Side-chain replacements in a minibinder against an ANTAR domain-containing protein

The target was an ANTAR domain-containing protein from Acidobacteriota.

Target sequence: MEEALKPRPTQEEIDEESRRMRQLRISVELALGVIAQGQLNYEQAVELLQATRRCALELFPGKERAFDLIIQPRFRRLMNEIYRVQ

Starting binder sequence: MTLAELLDLGFLMRQRAEEAARSTPDPEERERKRRRYDRLLDQYYDAVRAGDYEAALRIAAESKQ

A model of the two together, with the target as the first chain:
């Protein structure tokens, strides 16, 4: 079915976005959980945050500001608690 | 292999699964593929979380089928 107007997503587009959001959520929770286990040094935790950011932006290109404002503070707060850095 | 590389591999697994599902015209078969992917991804992240990187890599290899 071809839509003459393309202002709203199809159901398949909605479902694909939902799967991308699920992958992002799982990846963020995994990364935070591994850092919370306390067995990474600071440099390893920074590398993991950066990998999480890269992967998030592959799923949602152009959302750098959203990641930095919404997701990155969760990492920074946890890392401050574990590594005592500001 | 580092934890960062294991995260990247999980994203590659997702990308491959989505491509396979998109190219599967039968809705029932497509849903079976997505359920299989969800199981393998959960097992993959459990293995990574446990530090069992060899198990994680075996699961990633299985997901290519």
């Amino acid at each position: 079915m071809e839509e003459a107007l393309k202002p709203r997503p199809t159901q398949e587009e909605i479902d694909e976005e939902s799967r991308r959001m699920r992958q992002l959520r799982i990846s963020v929770e995994l990364a935070l959980g591994v850092i919370a286990q306390g067995q990474l040094n600071y440099e390893q935790a920074v590398e993991l945050l950066q990998a999480t950011r890269r992967c998030a932006l592959e799923l949602f290109p152009g959302k750098e500001r959203a990641f930095d404002l919404i997701i990155q503070p969760r990492f920074r707060r946890l890392m401050n608690e574990i590594y005592r850095v500001q | 292999m580092t934890l960062a590389e294991l995260l990247d591999l999980g994203f590659l697994m997702r990308q491959r699964a989505e491509e396979a599902a998109r190219s599967t015209p039968d809705p029932e078969e497509r849903e079976r593929k997505r359920r299989r992917y969800d199981r393998l991804l959960d097992q993959y992240y459990d293995a990574v979380r446990a530090g069992d990187y060899e198990a994680a890599l075996r699961i990633a290899a299985e997901s290519k089928q």

All structures and binding effects described here were computed, not measured.

The first design put tyrosine in place of Asp42 and isoleucine in place of Arg49, both in the binder's second helix. Asp42 had formed a salt bridge with target Arg22, and Arg49 had rested against target Leu30. Predicted binding was weaker than for the starting binder. No reliable pose emerged, and neither replacement could be blamed individually.

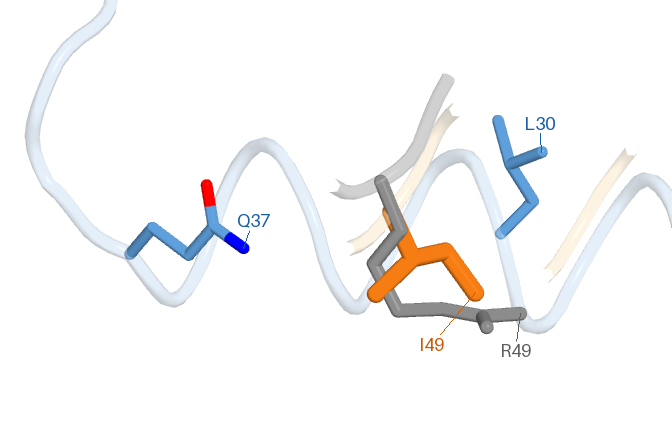
Isoleucine in place of Arg49 near target Leu30 and Gln37, with the old side chain gray, the new one orange and target residues blue. Only one of the repeated predictions is pictured each time, with dashes for its possible hydrogen bonds; the text goes by what most predictions agree on, which may be fewer bonds.

Glutamine was tried in place of Tyr45, which hydrogen-bonded to target Gln23 and lay against Ile26 and Leu30. Predicted affinity fell sharply. The binder could not be placed with confidence, leaving the cause uncertain.

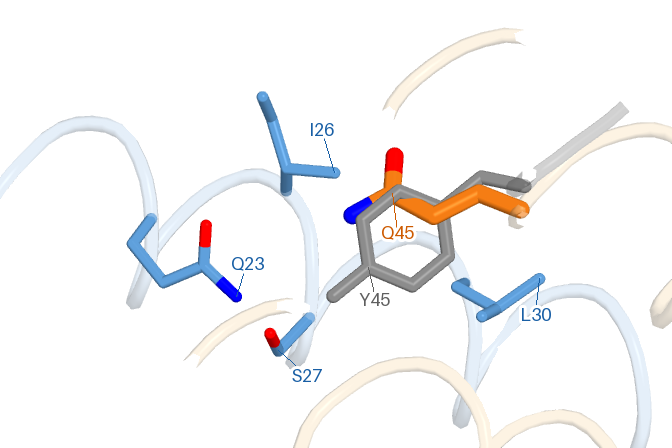
Glutamine in place of Tyr45, overlaid on the earlier design's pose, with target Gln23, Ile26, Ser27 and Leu30.

Glutamate in place of Asp42 lengthened the acid paired with target Arg22. The replacement was predicted to be tolerated but was not kept. Glu42 made no persistent target contact, suggesting that this salt bridge was dispensable.

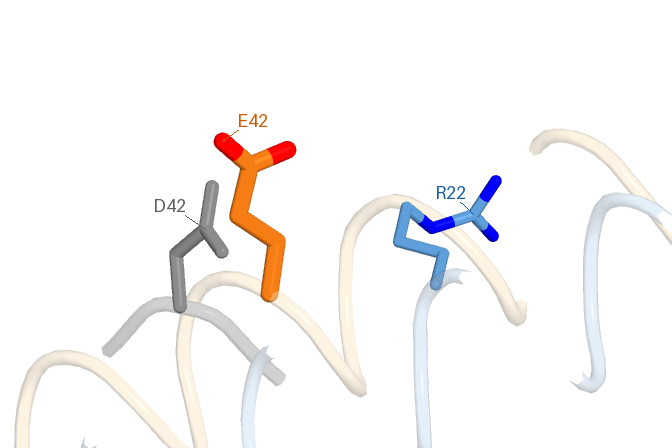
Glutamate in place of Asp42, with target Arg22.

In the first helix, glutamate was put in place of Asp8, the salt-bridge partner of target Arg54. This design came out ahead in the prediction and became the incumbent. Glu8 kept the bridge and reached target Ala51 and Cys55, while binder Arg14 gained a hydrogen bond to target Gln23. The extra methylene probably allowed packing without sacrificing the charge pair.

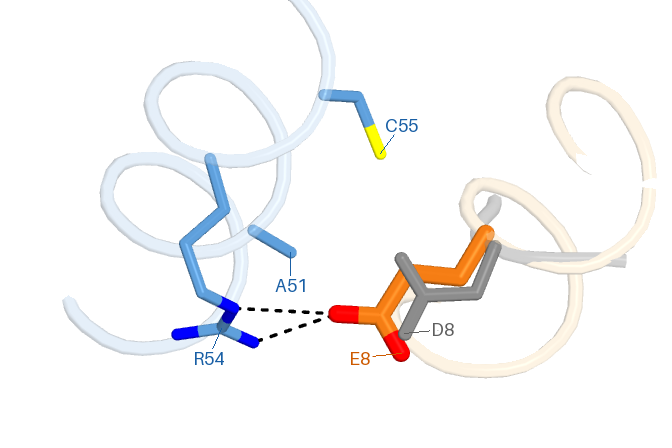
Glutamate in place of Asp8, with target Ala51, Arg54 and Cys55.

Tyrosine in place of Ala4 enlarged a first-helix residue that sat against target Glu47. Predicted binding was much weaker. No dependable pose was obtained, but the ring may have been too large for a closely fitting site.

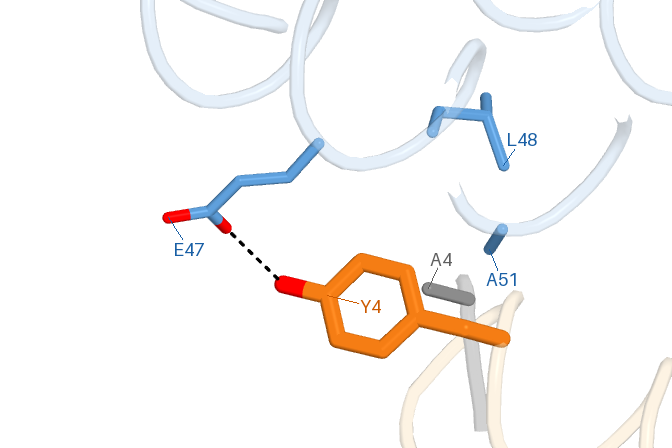
Tyrosine in place of Ala4, with target Glu47, Leu48 and Ala51.

Glutamate was placed at Arg14, a first-helix residue that paired with target Glu16, hydrogen-bonded to Gln23 and leaned on Arg20, Gln23 and Leu59. The replacement was predicted to be severely damaging. The pose became uncertain, possibly because an acid here would repel target Glu16.

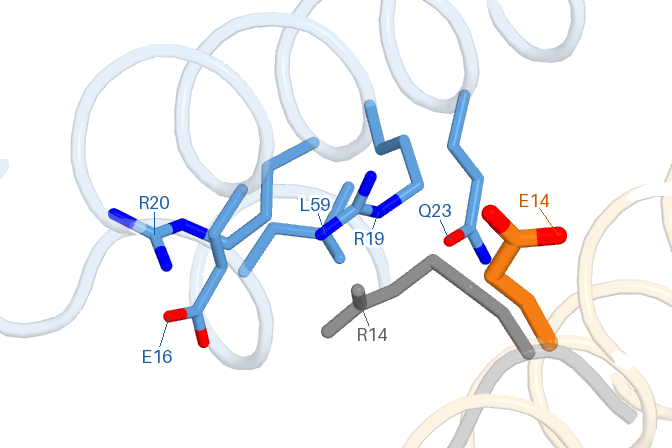
Glutamate in place of Arg14, with target Glu16, Arg19, Arg20, Gln23 and Leu59.

Tyrosine in place of Arg14 removed the charge from the same site. Predicted affinity rose greatly, and this design became the incumbent. Tyr14 gave up the polar bonds but still lay against target Arg20, Gln23 and Leu59. A neutral ring may have covered this surface well without bringing positive charge near the target's arginines. Neighbours shifted too: binder Leu7 reached target Leu48 and binder Phe11 reached Glu58, while Glu8 and Phe11 lost some packing.

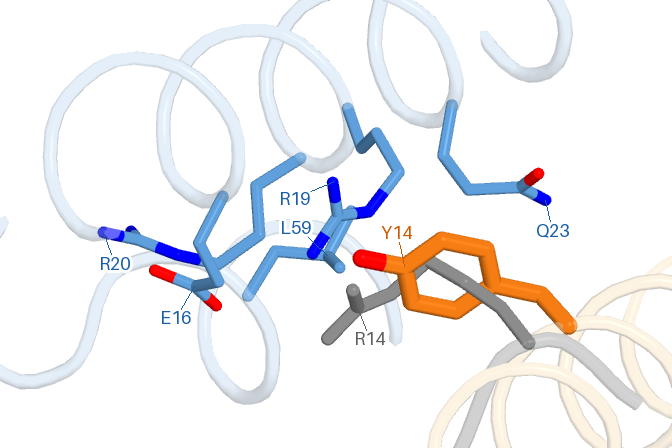
Tyrosine in place of Arg14, with target Glu16, Arg19, Arg20, Gln23 and Leu59.

Asparagine in place of Gly10 added a side chain where the first helix only grazed target Gln23. The design fell far behind in the prediction. Asn10 hydrogen-bonded to Gln23, as did binder Tyr37, but binder Tyr45 lost its bond to that residue and binder Glu8 left target Ala51. The added bulk probably disturbed a close fit.

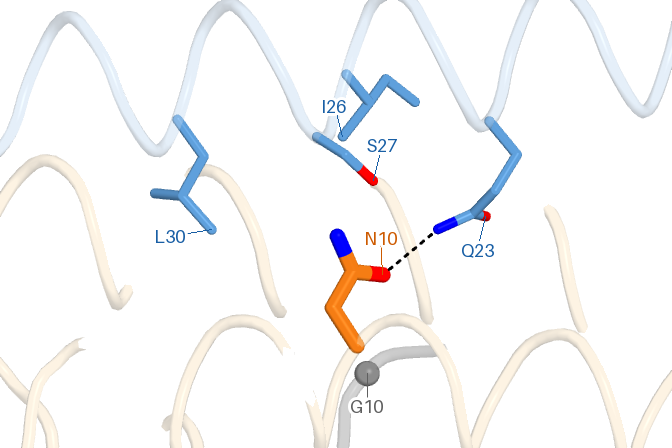
Asparagine in place of Gly10, with target Gln23, Ile26, Ser27 and Leu30.

The next design combined valine in place of Leu3, which touched target Val34, with serine in place of Tyr14, which covered target Arg20, Gln23 and Leu59. Predicted binding was about the same, and the incumbent stayed. Val3 touched target Val34, Leu40 and Leu48, and Ser14 hydrogen-bonded to Gln23. These contacts, or a new salt bridge between binder Asp38 and target Arg22, may have offset the missing ring.

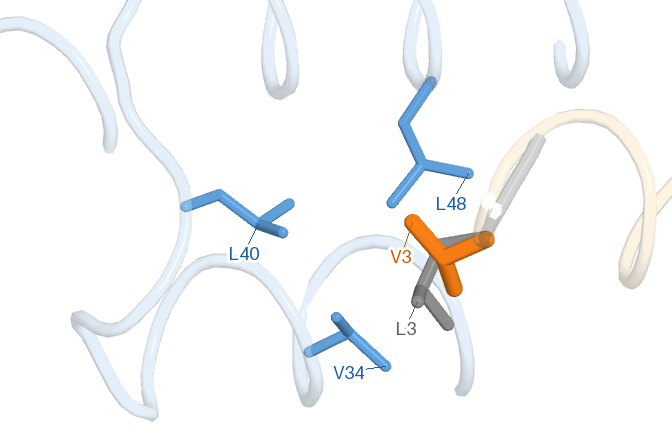
Valine in place of Leu3, with target Val34, Leu40 and Leu48.

Methionine in place of Tyr14 exchanged that ring for a flexible chain. The design was markedly inferior by the score. Met14 touched target Arg19 and Gln23 but not Arg20 or Leu59, and binder Glu18 lost its salt bridge to Arg19. Salt bridges gained by the second helix apparently did not compensate.

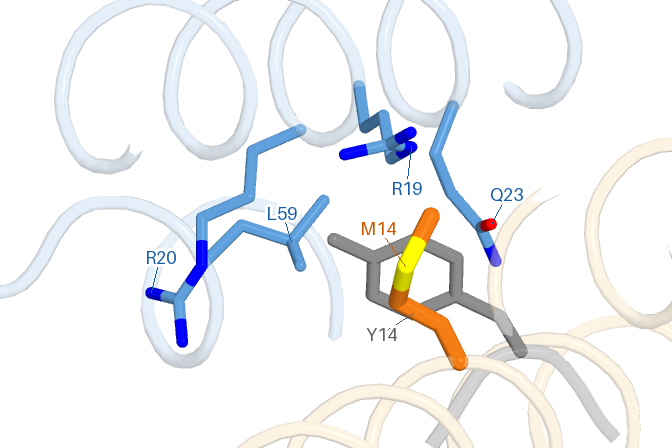
Methionine in place of Tyr14, with target Arg19, Arg20, Gln23 and Leu59.

Asparagine was tried in place of Tyr45, the ring contacting target Gln23, Ile26 and Leu30. Predicted affinity was essentially unchanged, and the replacement was not kept. Asn45 only brushed Ile26 and Leu30, while binder Leu3 reached target Leu40 and binder Arg49 made a backbone hydrogen bond with target Gln37. The ring thus seemed dispensable in this background, and the contacts did not explain why glutamine had fared so differently.

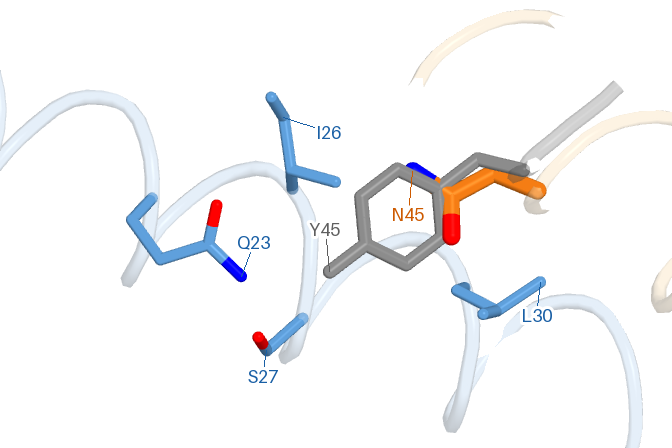
Asparagine in place of Tyr45, with target Gln23, Ile26, Ser27 and Leu30.

Isoleucine in place of Leu3, beside target Val34, was paired with arginine in place of Tyr14, beside target Arg20, Gln23 and Leu59. Predicted affinity dropped steeply. Ile3 added target Leu40 and Leu48, whereas Arg14 touched only Gln23. The earlier comparison of arginine and tyrosine made position 14 the likelier cause.

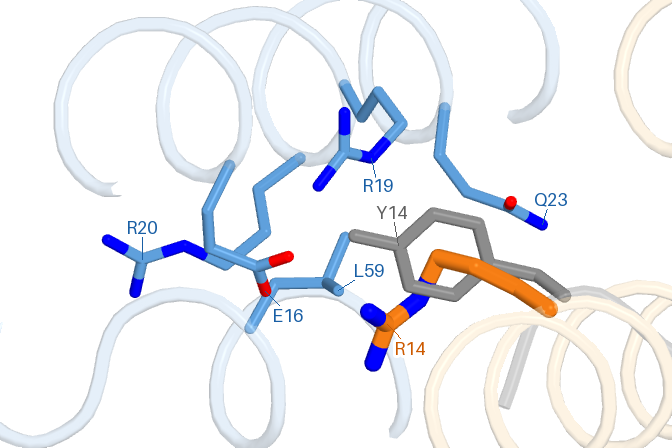
Arginine in place of Tyr14, with target Glu16, Arg19, Arg20, Gln23 and Leu59.

Alanine in place of Tyr14 cut the same side chain to a methyl group. This design came out far behind in the prediction. Ala14 touched only target Gln23, and binder Glu18 no longer packed against target Arg19. Alanine offered neither tyrosine's coverage nor serine's hydrogen bond, which may account for the loss.

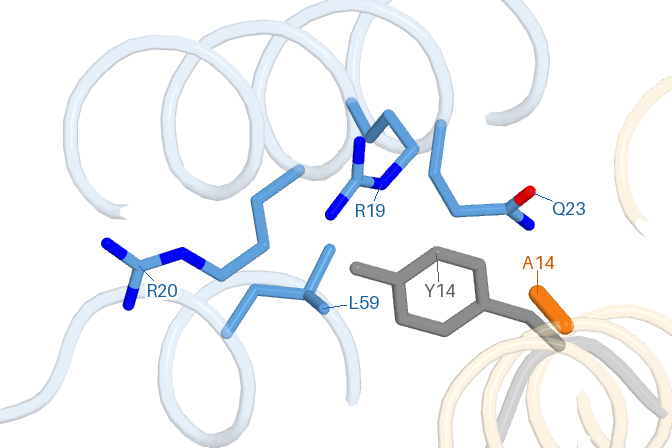
Alanine in place of Tyr14, with target Arg19, Arg20, Gln23 and Leu59.

Valine in place of Thr2 was combined with arginine in place of Glu8. Thr2, in the opening loop, had grazed target Glu47, and Glu8 had contacted target Ala51 and Arg54. Predicted binding was weaker. Neither new residue held a lasting contact, and binder Leu7 left target Leu48. Charge reversal opposite Arg54 was a plausible cause, though it was not tested alone.

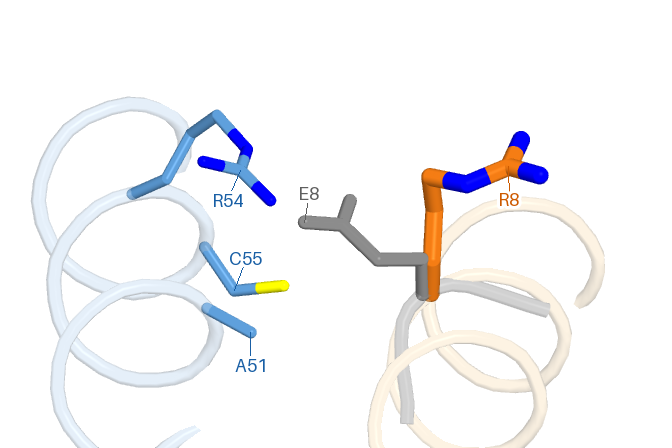
Arginine in place of Glu8, with target Ala51, Arg54 and Cys55.

Another design had histidine in place of Phe11 and tyrosine in place of Arg49. Phe11 had lain against target Cys55, Glu58 and Leu59, and Arg49 against target Leu30. It was superior by the score and became the incumbent. His11 kept those contacts and hydrogen-bonded to Glu58, while Tyr49 spread across Leu30, Gly33 and Gln37, with a backbone hydrogen bond to Gln37. Either the polar ring or the broader packing could have been responsible.

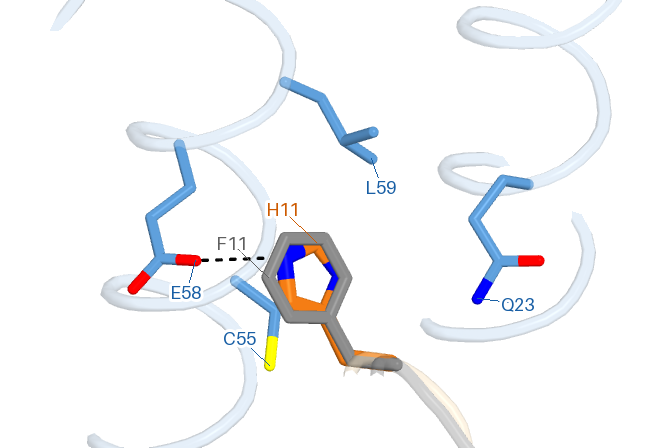
Histidine in place of Phe11, with target Gln23, Cys55, Glu58 and Leu59.

Tyrosine was put in place of Leu3, which now touched target Val34 and Leu40. The design finished level in the prediction and was not kept. Tyr3 also reached target Leu48, suggesting that this hydrophobic patch had room for a ring but did not reward it.

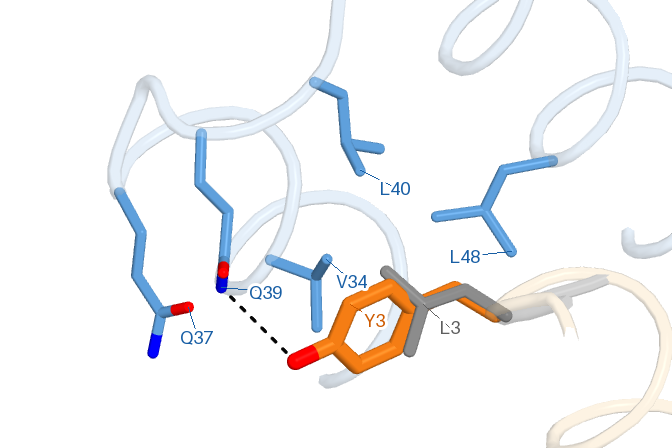
Tyrosine in place of Leu3, with target Val34, Gln37, Gln39, Leu40 and Leu48.

Phenylalanine in place of Tyr49 removed the hydroxyl from the ring covering target Leu30, Gly33 and Gln37. Predicted affinity held steady, and the incumbent remained. Every contact survived, including the backbone hydrogen bond, so the hydroxyl probably contributed little.

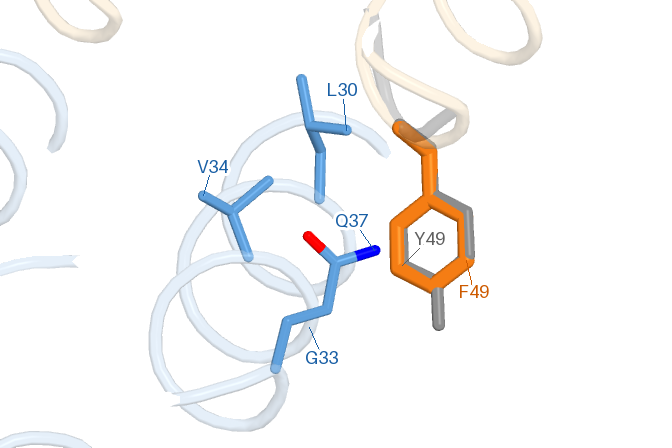
Phenylalanine in place of Tyr49, with target Leu30, Gly33, Val34 and Gln37.

Glutamine was tried in place of Arg34, a second-helix residue lying against the like-charged target Arg19. The replacement was predicted to be neutral and was not kept. Gln34 scarcely reached Arg19, so any relief from repulsion may have been balanced by lost packing.

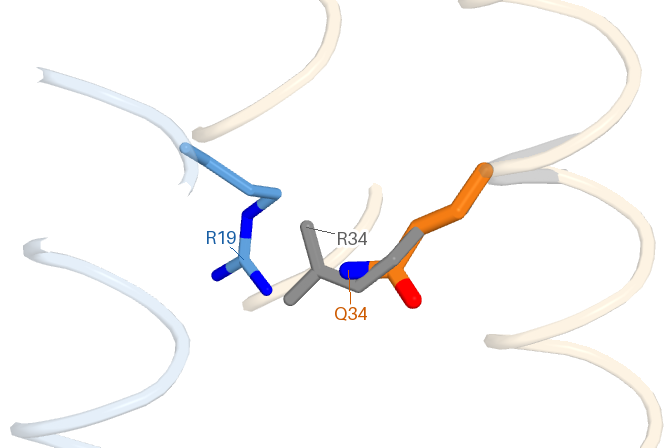
Glutamine in place of Arg34, with target Arg19.

The best design carried Glu8, His11, Tyr14 and Tyr49. Its predicted binding was far stronger than the starting binder's, and its interface was modelled with confidence.

Final binder sequence: MTLAELLELGHLMYQRAEEAARSTPDPEERERKRRRYDRLLDQYYDAVYAGDYEAALRIAAESKQ

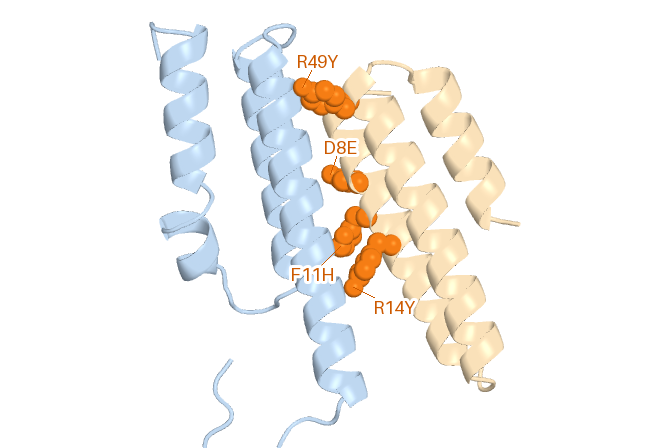
The final complex, with the target pale blue, the binder pale orange and side chains differing from the start as orange spheres.

Against this target, the predictions favored a first helix with hydrophobic residues at positions 3 and 7, facing target Val34, Leu40, Leu48 and Ala51, and a long acid at position 8, facing target Arg54. Tyrosine at position 14, over target Arg20, Gln23 and Leu59, gave the largest predicted gain; serine matched it only in a design also carrying Val3. Histidine at position 11, bonding to target Glu58, was favored together with an aromatic ring at position 49, over target Leu30, Gly33 and Gln37. Binder Glu18 and Tyr45 also contacted target Arg19 and Gln23, respectively, although asparagine could stand in at position 45, and positions 34 and 42 accepted modest changes. The predictions argued against enlarging Ala4 or Gly10, against glutamate, methionine, alanine or arginine at position 14, against glutamine at position 45, and probably against a positive charge at position 8.